A binder for this site had to accommodate exposed tyrosine rings and a methionine alongside charged lysines and arginines, covering nonpolar surface without stranding polar groups away from water. The target was a methylated-DNA-[protein]-cysteine S-methyltransferase DNA binding domain-containing protein from Gammaproteobacteria. All structures and binding outcomes were computed, and none was measured.

Target sequence: MALIQTFNRKDVGKLNKRERIWQAVSRIPRGKVATYGQVARLAGLPGYARYVGYTMKMLPSGSKMPWFRVVNSQGQLSFPKHSEQYRAQQEKLEAEGVVFSEGKFCLQAYQWVID

Starting minibinder, 72 residues: QSLAGLSPEERHRYFDEVGGEPMDEEAKEIFAQDPEFIEFLEEILKNEEWREHAEFELRILEEVREELKRRQ

Each step applied a set of swaps to the binder that was then the running best.

Step 1 swapped Val18 to Lys and Glu43 to Leu. Val18 had grazed target Ser78, and Glu43 had formed a salt bridge with target Arg18. The prediction was strongly unfavorable. The variant could not be placed reliably, perhaps because removing an acid and adding a base suited this cationic surface poorly.

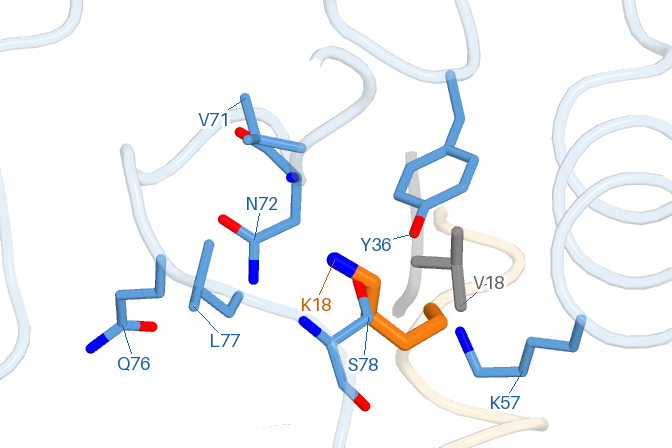
Val18 to Lys, overlaid on the earlier pose, with the old side chain gray, the new one orange and target residues, including Asn72 and Ser78, blue. Dashes in these pictures mark polar contacts in a single prediction; the discussion ignores those that don't recur across predictions.

Step 2 swapped Gly20 to Tyr, Asp34 to Leu and Glu43 to Asp. Gly20 had no steady partner, Asp34 had paired with target Lys17 and hydrogen-bonded to Tyr48, and Glu43 had bridged to target Arg18. The binder was predicted to hold the target far less firmly. No dependable complex emerged. Leucine could not form a salt bridge, and the shorter aspartate may have fallen short of its partner.

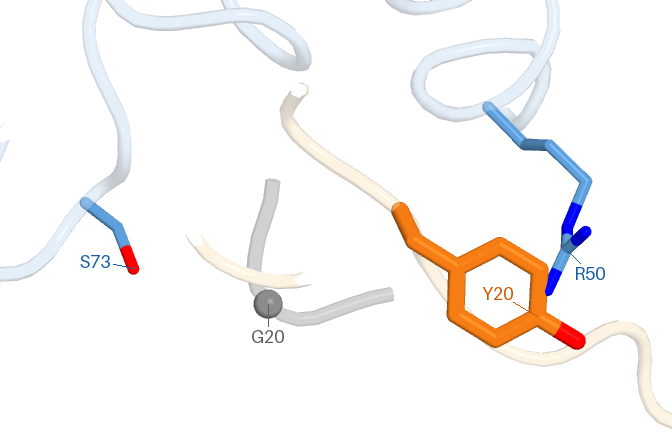
Gly20 to Tyr, overlaid on the earlier pose near target Arg50 and Ser73.

Step 3 swapped Glu17 to Phe, Leu41 to Pro and Asn47 to Phe. Glu17 had made no lasting contact, Leu41 had brushed target Tyr54, and Asn47 had rested on target Met58. Modelled binding fell steeply. The placement was uncertain, possibly because proline disrupted the binder's third helix.

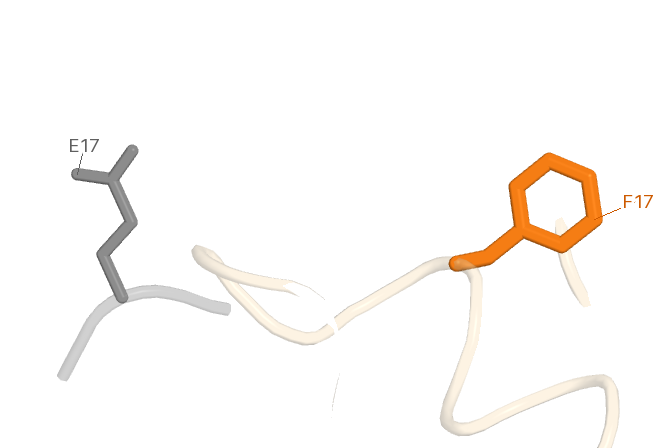
Glu17 to Phe, overlaid on the earlier pose, with no target residue near enough to draw.

Step 4 swapped Met23 to Trp and Glu36 to Ser. Met23 had lain against target Arg50, while Glu36 had touched target Asn16 and engaged both the charge and backbone of Lys17. Together, the swaps appeared to strongly disfavor predicted binding. Without a reliable complex, the lost charge pair was only a plausible cause.

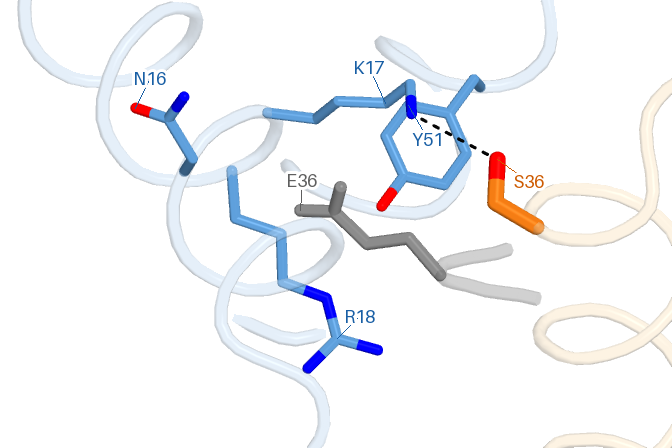
Glu36 to Ser, with target Asn16, Lys17, Arg18 and Tyr51.

Step 5 swapped Gly19 to Phe and Phe40 to Leu. Gly19, in the first helix, had scarcely reached target Ala49, and Phe40, in the third, had covered target Arg18, Tyr51, Tyr54, Thr55 and Met58. The prediction was favorable, and this variant replaced the starting design as the running best. Phe19 lay against target Tyr36, Ala49, Arg50 and Gly53, while Leu40 retained target Tyr51, Tyr54 and Met58. The new ring probably filled space over the target's small residues, although neither swap was tested alone.

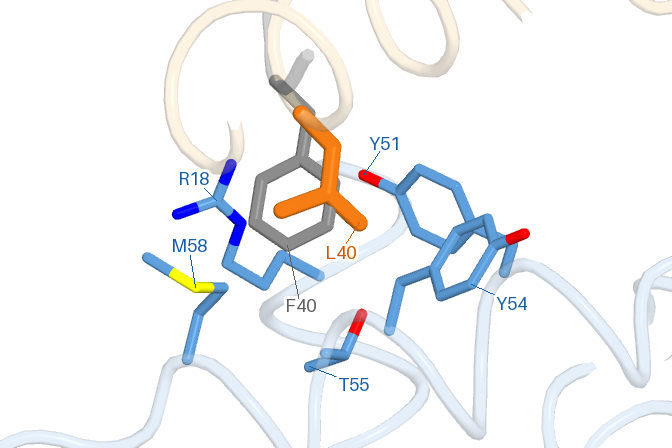
Phe40 to Leu, with target Arg18, Tyr51, Tyr54, Thr55 and Met58.

Step 6 swapped Val18 to His, Asp34 to Phe and Glu36 to Trp. Val18 had skimmed target Asn72, Ser73 and Ser78, and both acids had paired with target Lys17. The modelled hold on the target was much weaker. No trustworthy arrangement was found, and bulky rings were likely poor substitutes for carboxylates beside that lysine.

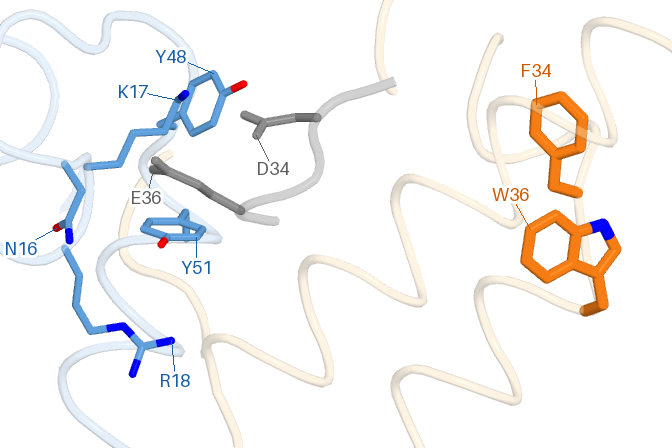
Glu36 to Trp and Asp34 to Phe, overlaid on the earlier pose near target Lys17, Tyr48 and Tyr51.

Step 7 swapped Phe15 to Glu and Leu41 to Met. Phe15 had lightly touched target Arg50 and Tyr54, and Leu41 had leaned on that tyrosine. Relative to the running best, computed binding moved sharply downward. Met41 preserved its contact, but Glu15 found no steady partner. These small changes did not explain the drop, though a charge at position 15 may have disturbed the binder's own packing.

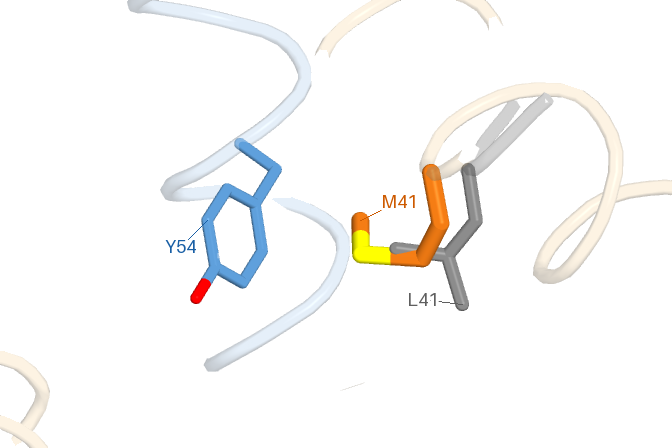
Leu41 to Met, with target Tyr54.

Step 8 swapped Ile30 to Tyr and Glu43 to Ala. Ile30 had contacted target Tyr48, and Glu43 had paired with target Arg18. In the model, the combination appeared to disfavor binding heavily. The binder had no well-defined position, and loss of the salt bridge was a likely contributor.

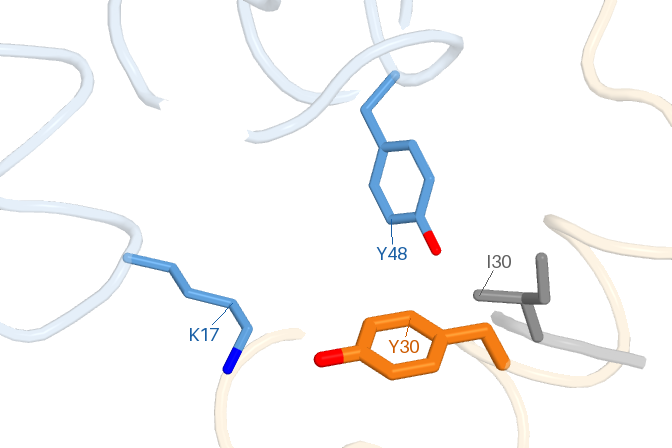
Ile30 to Tyr, with target Lys17 and Tyr48.

Step 9 swapped Glu21 to Lys and Glu36 to Ser. Glu21, in a loop, had hydrogen-bonded to the backbone of target Tyr48 and Ala49, and Glu36 had paired with target Lys17. The computed effect was highly unfavorable. Lys21 instead made a backbone hydrogen bond with target Arg50, while Ser36 hydrogen-bonded to target Lys17 and touched Tyr51. Presumably these did not compensate, since a lysine side chain cannot accept bonds from backbone amides and serine carries no charge.

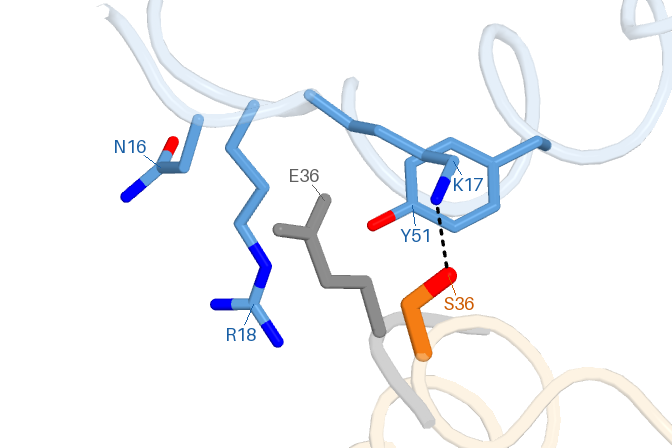
Glu36 to Ser, beside target Asn16, Lys17, Arg18 and Tyr51.

Step 10 swapped Ile30 to Tyr, Phe31 to Tyr and Ile44 to Met. The first two, in the second helix, had rested against target Tyr48, and Ile44 against target Tyr54 and Met58. The binder was predicted to hold the target more firmly, and all three swaps were carried forward. Both tyrosines kept their packing and hydrogen-bonded to the backbone of target Gly47, and Tyr31 also reached target Arg50. Met44 retained the same partners. The hydroxyls plausibly added polar anchoring without sacrificing nonpolar contact, but their share was not isolated.

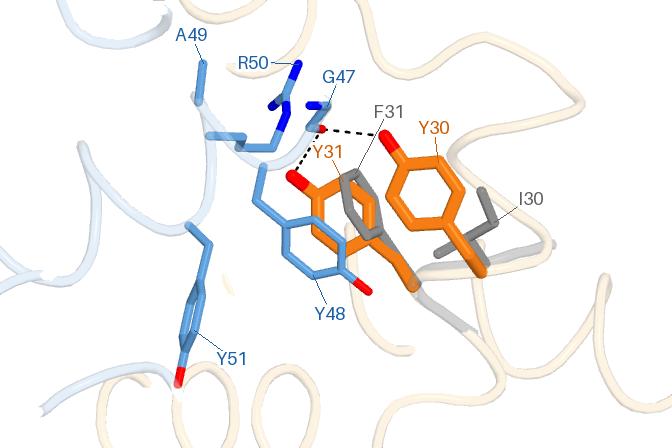
Phe31 to Tyr and Ile30 to Tyr, with target Gly47, Tyr48 and Arg50.

Step 11 swapped Leu3 to Tyr, Leu6 to Met and Leu45 to Ala. Only Leu3 had made steady contact, with target Pro80. Predicted binding moved upward, making this variant the running best. Tyr3 stayed against the proline and added a hydrogen bond to target Lys57, and binder Glu43 gained contact with target Met58. The new bond may have helped, although indirect effects of Met6 and Ala45, which still lacked partners, could not be excluded.

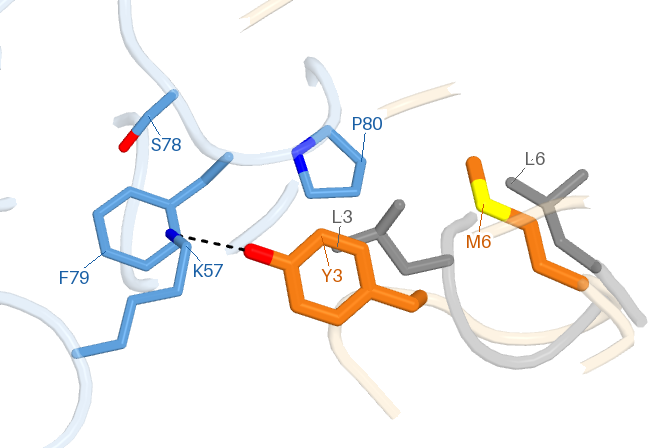
Leu3 to Tyr and Leu6 to Met, with target Lys57, Ser78, Phe79 and Pro80.

Step 12 swapped Ser2 to Thr and Asp34 to Trp. Ser2 had hydrogen-bonded to target Gln85, and Asp34 had engaged target Lys17 and Tyr48. The pair appeared to greatly disfavor modelled binding. Thr2 lost its contact, and Trp34 spread over target Lys17, Tyr48 and Tyr51. The added surface apparently could not repay the missing salt bridge and hydrogen bonds.

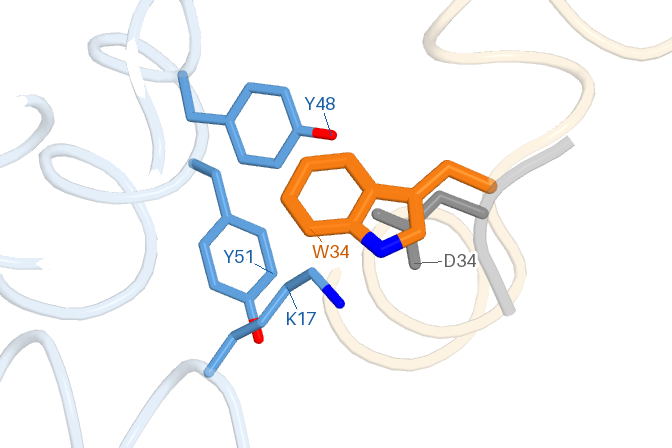
Asp34 to Trp, with target Lys17, Tyr48 and Tyr51.

Step 13 swapped Val18 to Glu and Phe19 to Gly. Val18 had touched target Ser78, and Phe19 had nestled among target Tyr36, Ala49, Arg50, Gly53 and Tyr54. The prediction was very unfavorable. Glu18 and Gly19 made only backbone hydrogen bonds, to target Asn72 and Ser78 respectively. Read with step 5, this suggested that the buried ring mattered.

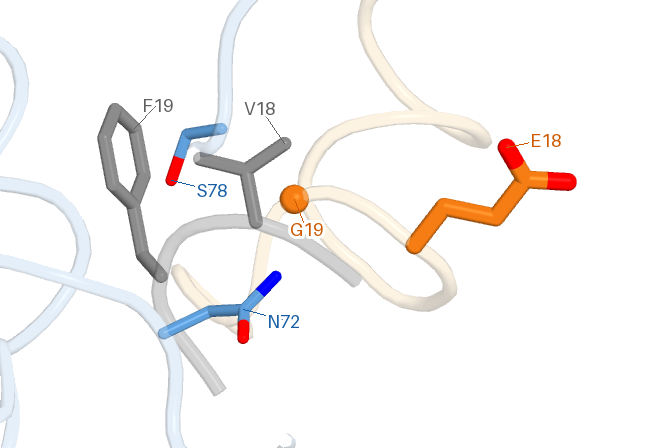
Phe19 to Gly and Val18 to Glu near target Asn72 and Ser78, with the old binder overlaid on the new pose.

Step 14 swapped Phe15 to Trp, Asp34 to Lys and Phe37 to Trp. On the target, Phe15 had contacted Tyr54 and Lys57, Asp34 had engaged Lys17 and Tyr48, and Phe37 had met Tyr51 and Tyr54. The binder was expected to hold the target much less firmly. Trp15 lost target Tyr54, Lys34 merely grazed target Tyr48, and Trp37 added target Arg50. Charge reversal beside target Lys17 was a likely cost, and the larger rings may have shifted the fit.

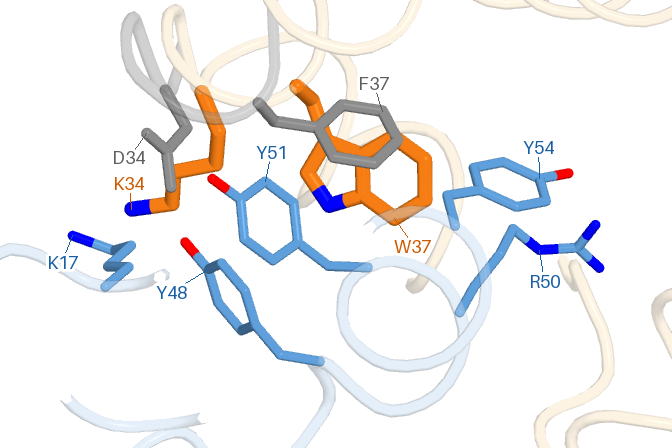
Phe37 to Trp and Asp34 to Lys, with target Lys17, Tyr48, Arg50, Tyr51 and Tyr54.

Step 15 swapped Glu21 to Asp and Glu36 to His. Glu21 had bonded to the target backbone at Tyr48 and Ala49, and Glu36 had bridged to target Lys17. Modelled binding dropped far below the running best. Asp21 shifted its hydrogen bonds to target Arg50, His36 touched the lysine without a salt bridge, and binder Tyr30 and Tyr31 lost their bonds to target Gly47. Side-chain reach, as well as charge, seemed to matter.

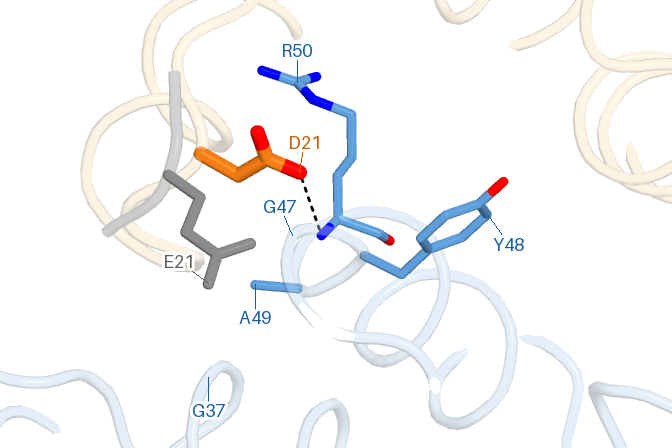
Glu21 to Asp, with target Gly47, Tyr48, Ala49 and Arg50.

Step 16 swapped Phe19 to Val, Leu40 to Phe and Met44 to Glu. Phe19 had occupied the patch around target Gly53, and the other two had covered target Tyr54 and Met58. Taken together, the swaps appeared to severely disfavor computed binding. The complex was poorly defined, possibly because valine underfilled the patch and glutamate put charge against nonpolar surface.

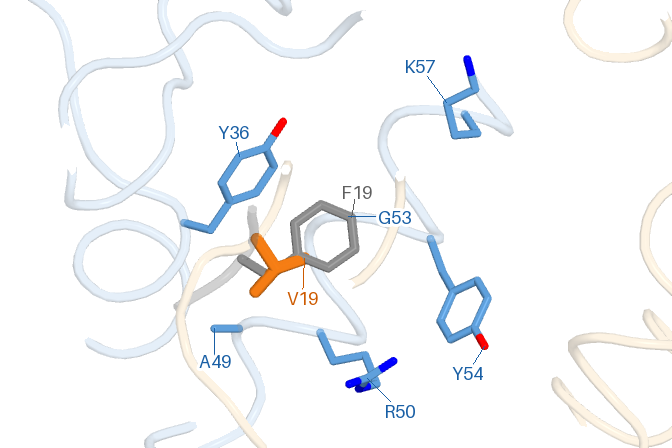
Phe19 to Val, with target Tyr36, Ala49, Arg50, Gly53 and Tyr54.

Step 17 swapped Tyr3 to Phe, Phe37 to Ala and Glu43 to Tyr. Their target partners had been Lys57 and Pro80 for Tyr3, Tyr51 and Tyr54 for Phe37, and Arg18 and Met58 for Glu43. The predicted effect was strongly unfavorable. Phe3 lost steady contact, Ala37 kept only target Tyr51, and Tyr43 only target Met58. The missing hydrogen bond, ring packing and salt bridge could each have contributed.

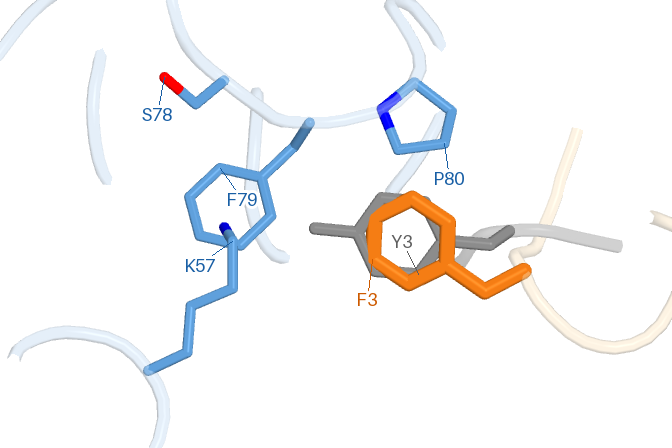
Tyr3 to Phe, with target Lys57, Ser78, Phe79 and Pro80.

Step 18 swapped His12 to Leu, Tyr30 to Ala and Glu57 to Gln. His12 had hydrogen-bonded to target Arg50, Tyr30 had engaged target Gly47 and Tyr48, and Glu57 had paired with target Arg50 and bonded to Tyr54. The predicted hold was far weaker. Leu12 made only glancing contacts, Ala30 had no steady partner, and Gln57 kept the tyrosine but lost the salt bridge. Reduced polar support for target Arg50 was probably part of the cost.

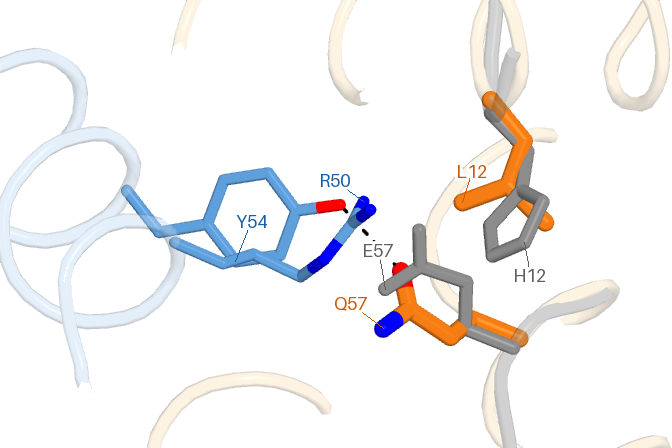
Glu57 to Gln and His12 to Leu, with target Arg50 and Tyr54.

The best design overall came from step 11. It combined the swaps of steps 5, 10 and 11, had a confidently modelled interface, and was predicted to bind far better than the start.

Final sequence: QSYAGMSPEERHRYFDEVFGEPMDEEAKEYYAQDPEFIELLEEMAKNEEWREHAEFELRILEEVREELKRRQ

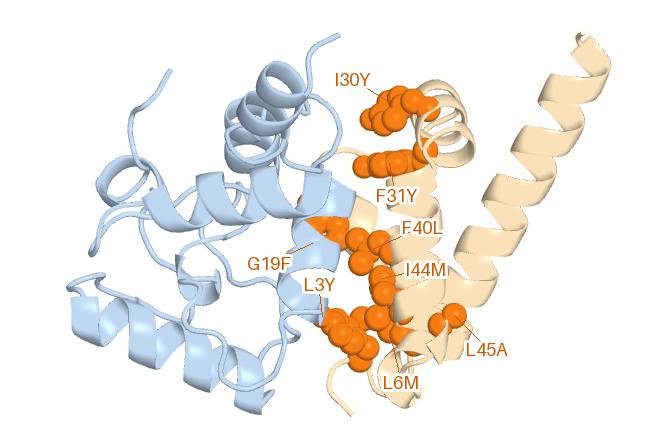
The final complex, with the target pale blue, the binder pale orange and side chains that differ from the start as orange spheres.

The predictions favored a nonpolar center ringed by polar anchors, although grouped swaps left individual roles inferred. At the center, binder Phe19 supplied a ring over target Ala49 and Gly53, while binder Phe15, Phe37, Leu40, Leu41 and Met44 covered the target's Tyr51, Tyr54 and Met58 patch. Around it, the favored binders offered acids to the target's bases: Asp34 and Glu36 to Lys17, Glu43 to Arg18, and Asp16 and Glu57 to Arg50. The target backbone from Gly47 to Ala49 was best served by a full-length glutamate at binder position 21 and tyrosines at 30 and 31, and binder Tyr3 similarly combined packing with a hydrogen bond. The predictions disfavored variants that neutralized, shortened or reversed the anchoring acids, shrank the rings at binder positions 19, 30 or 37, put charge at 15 or 44, or placed proline in the third helix.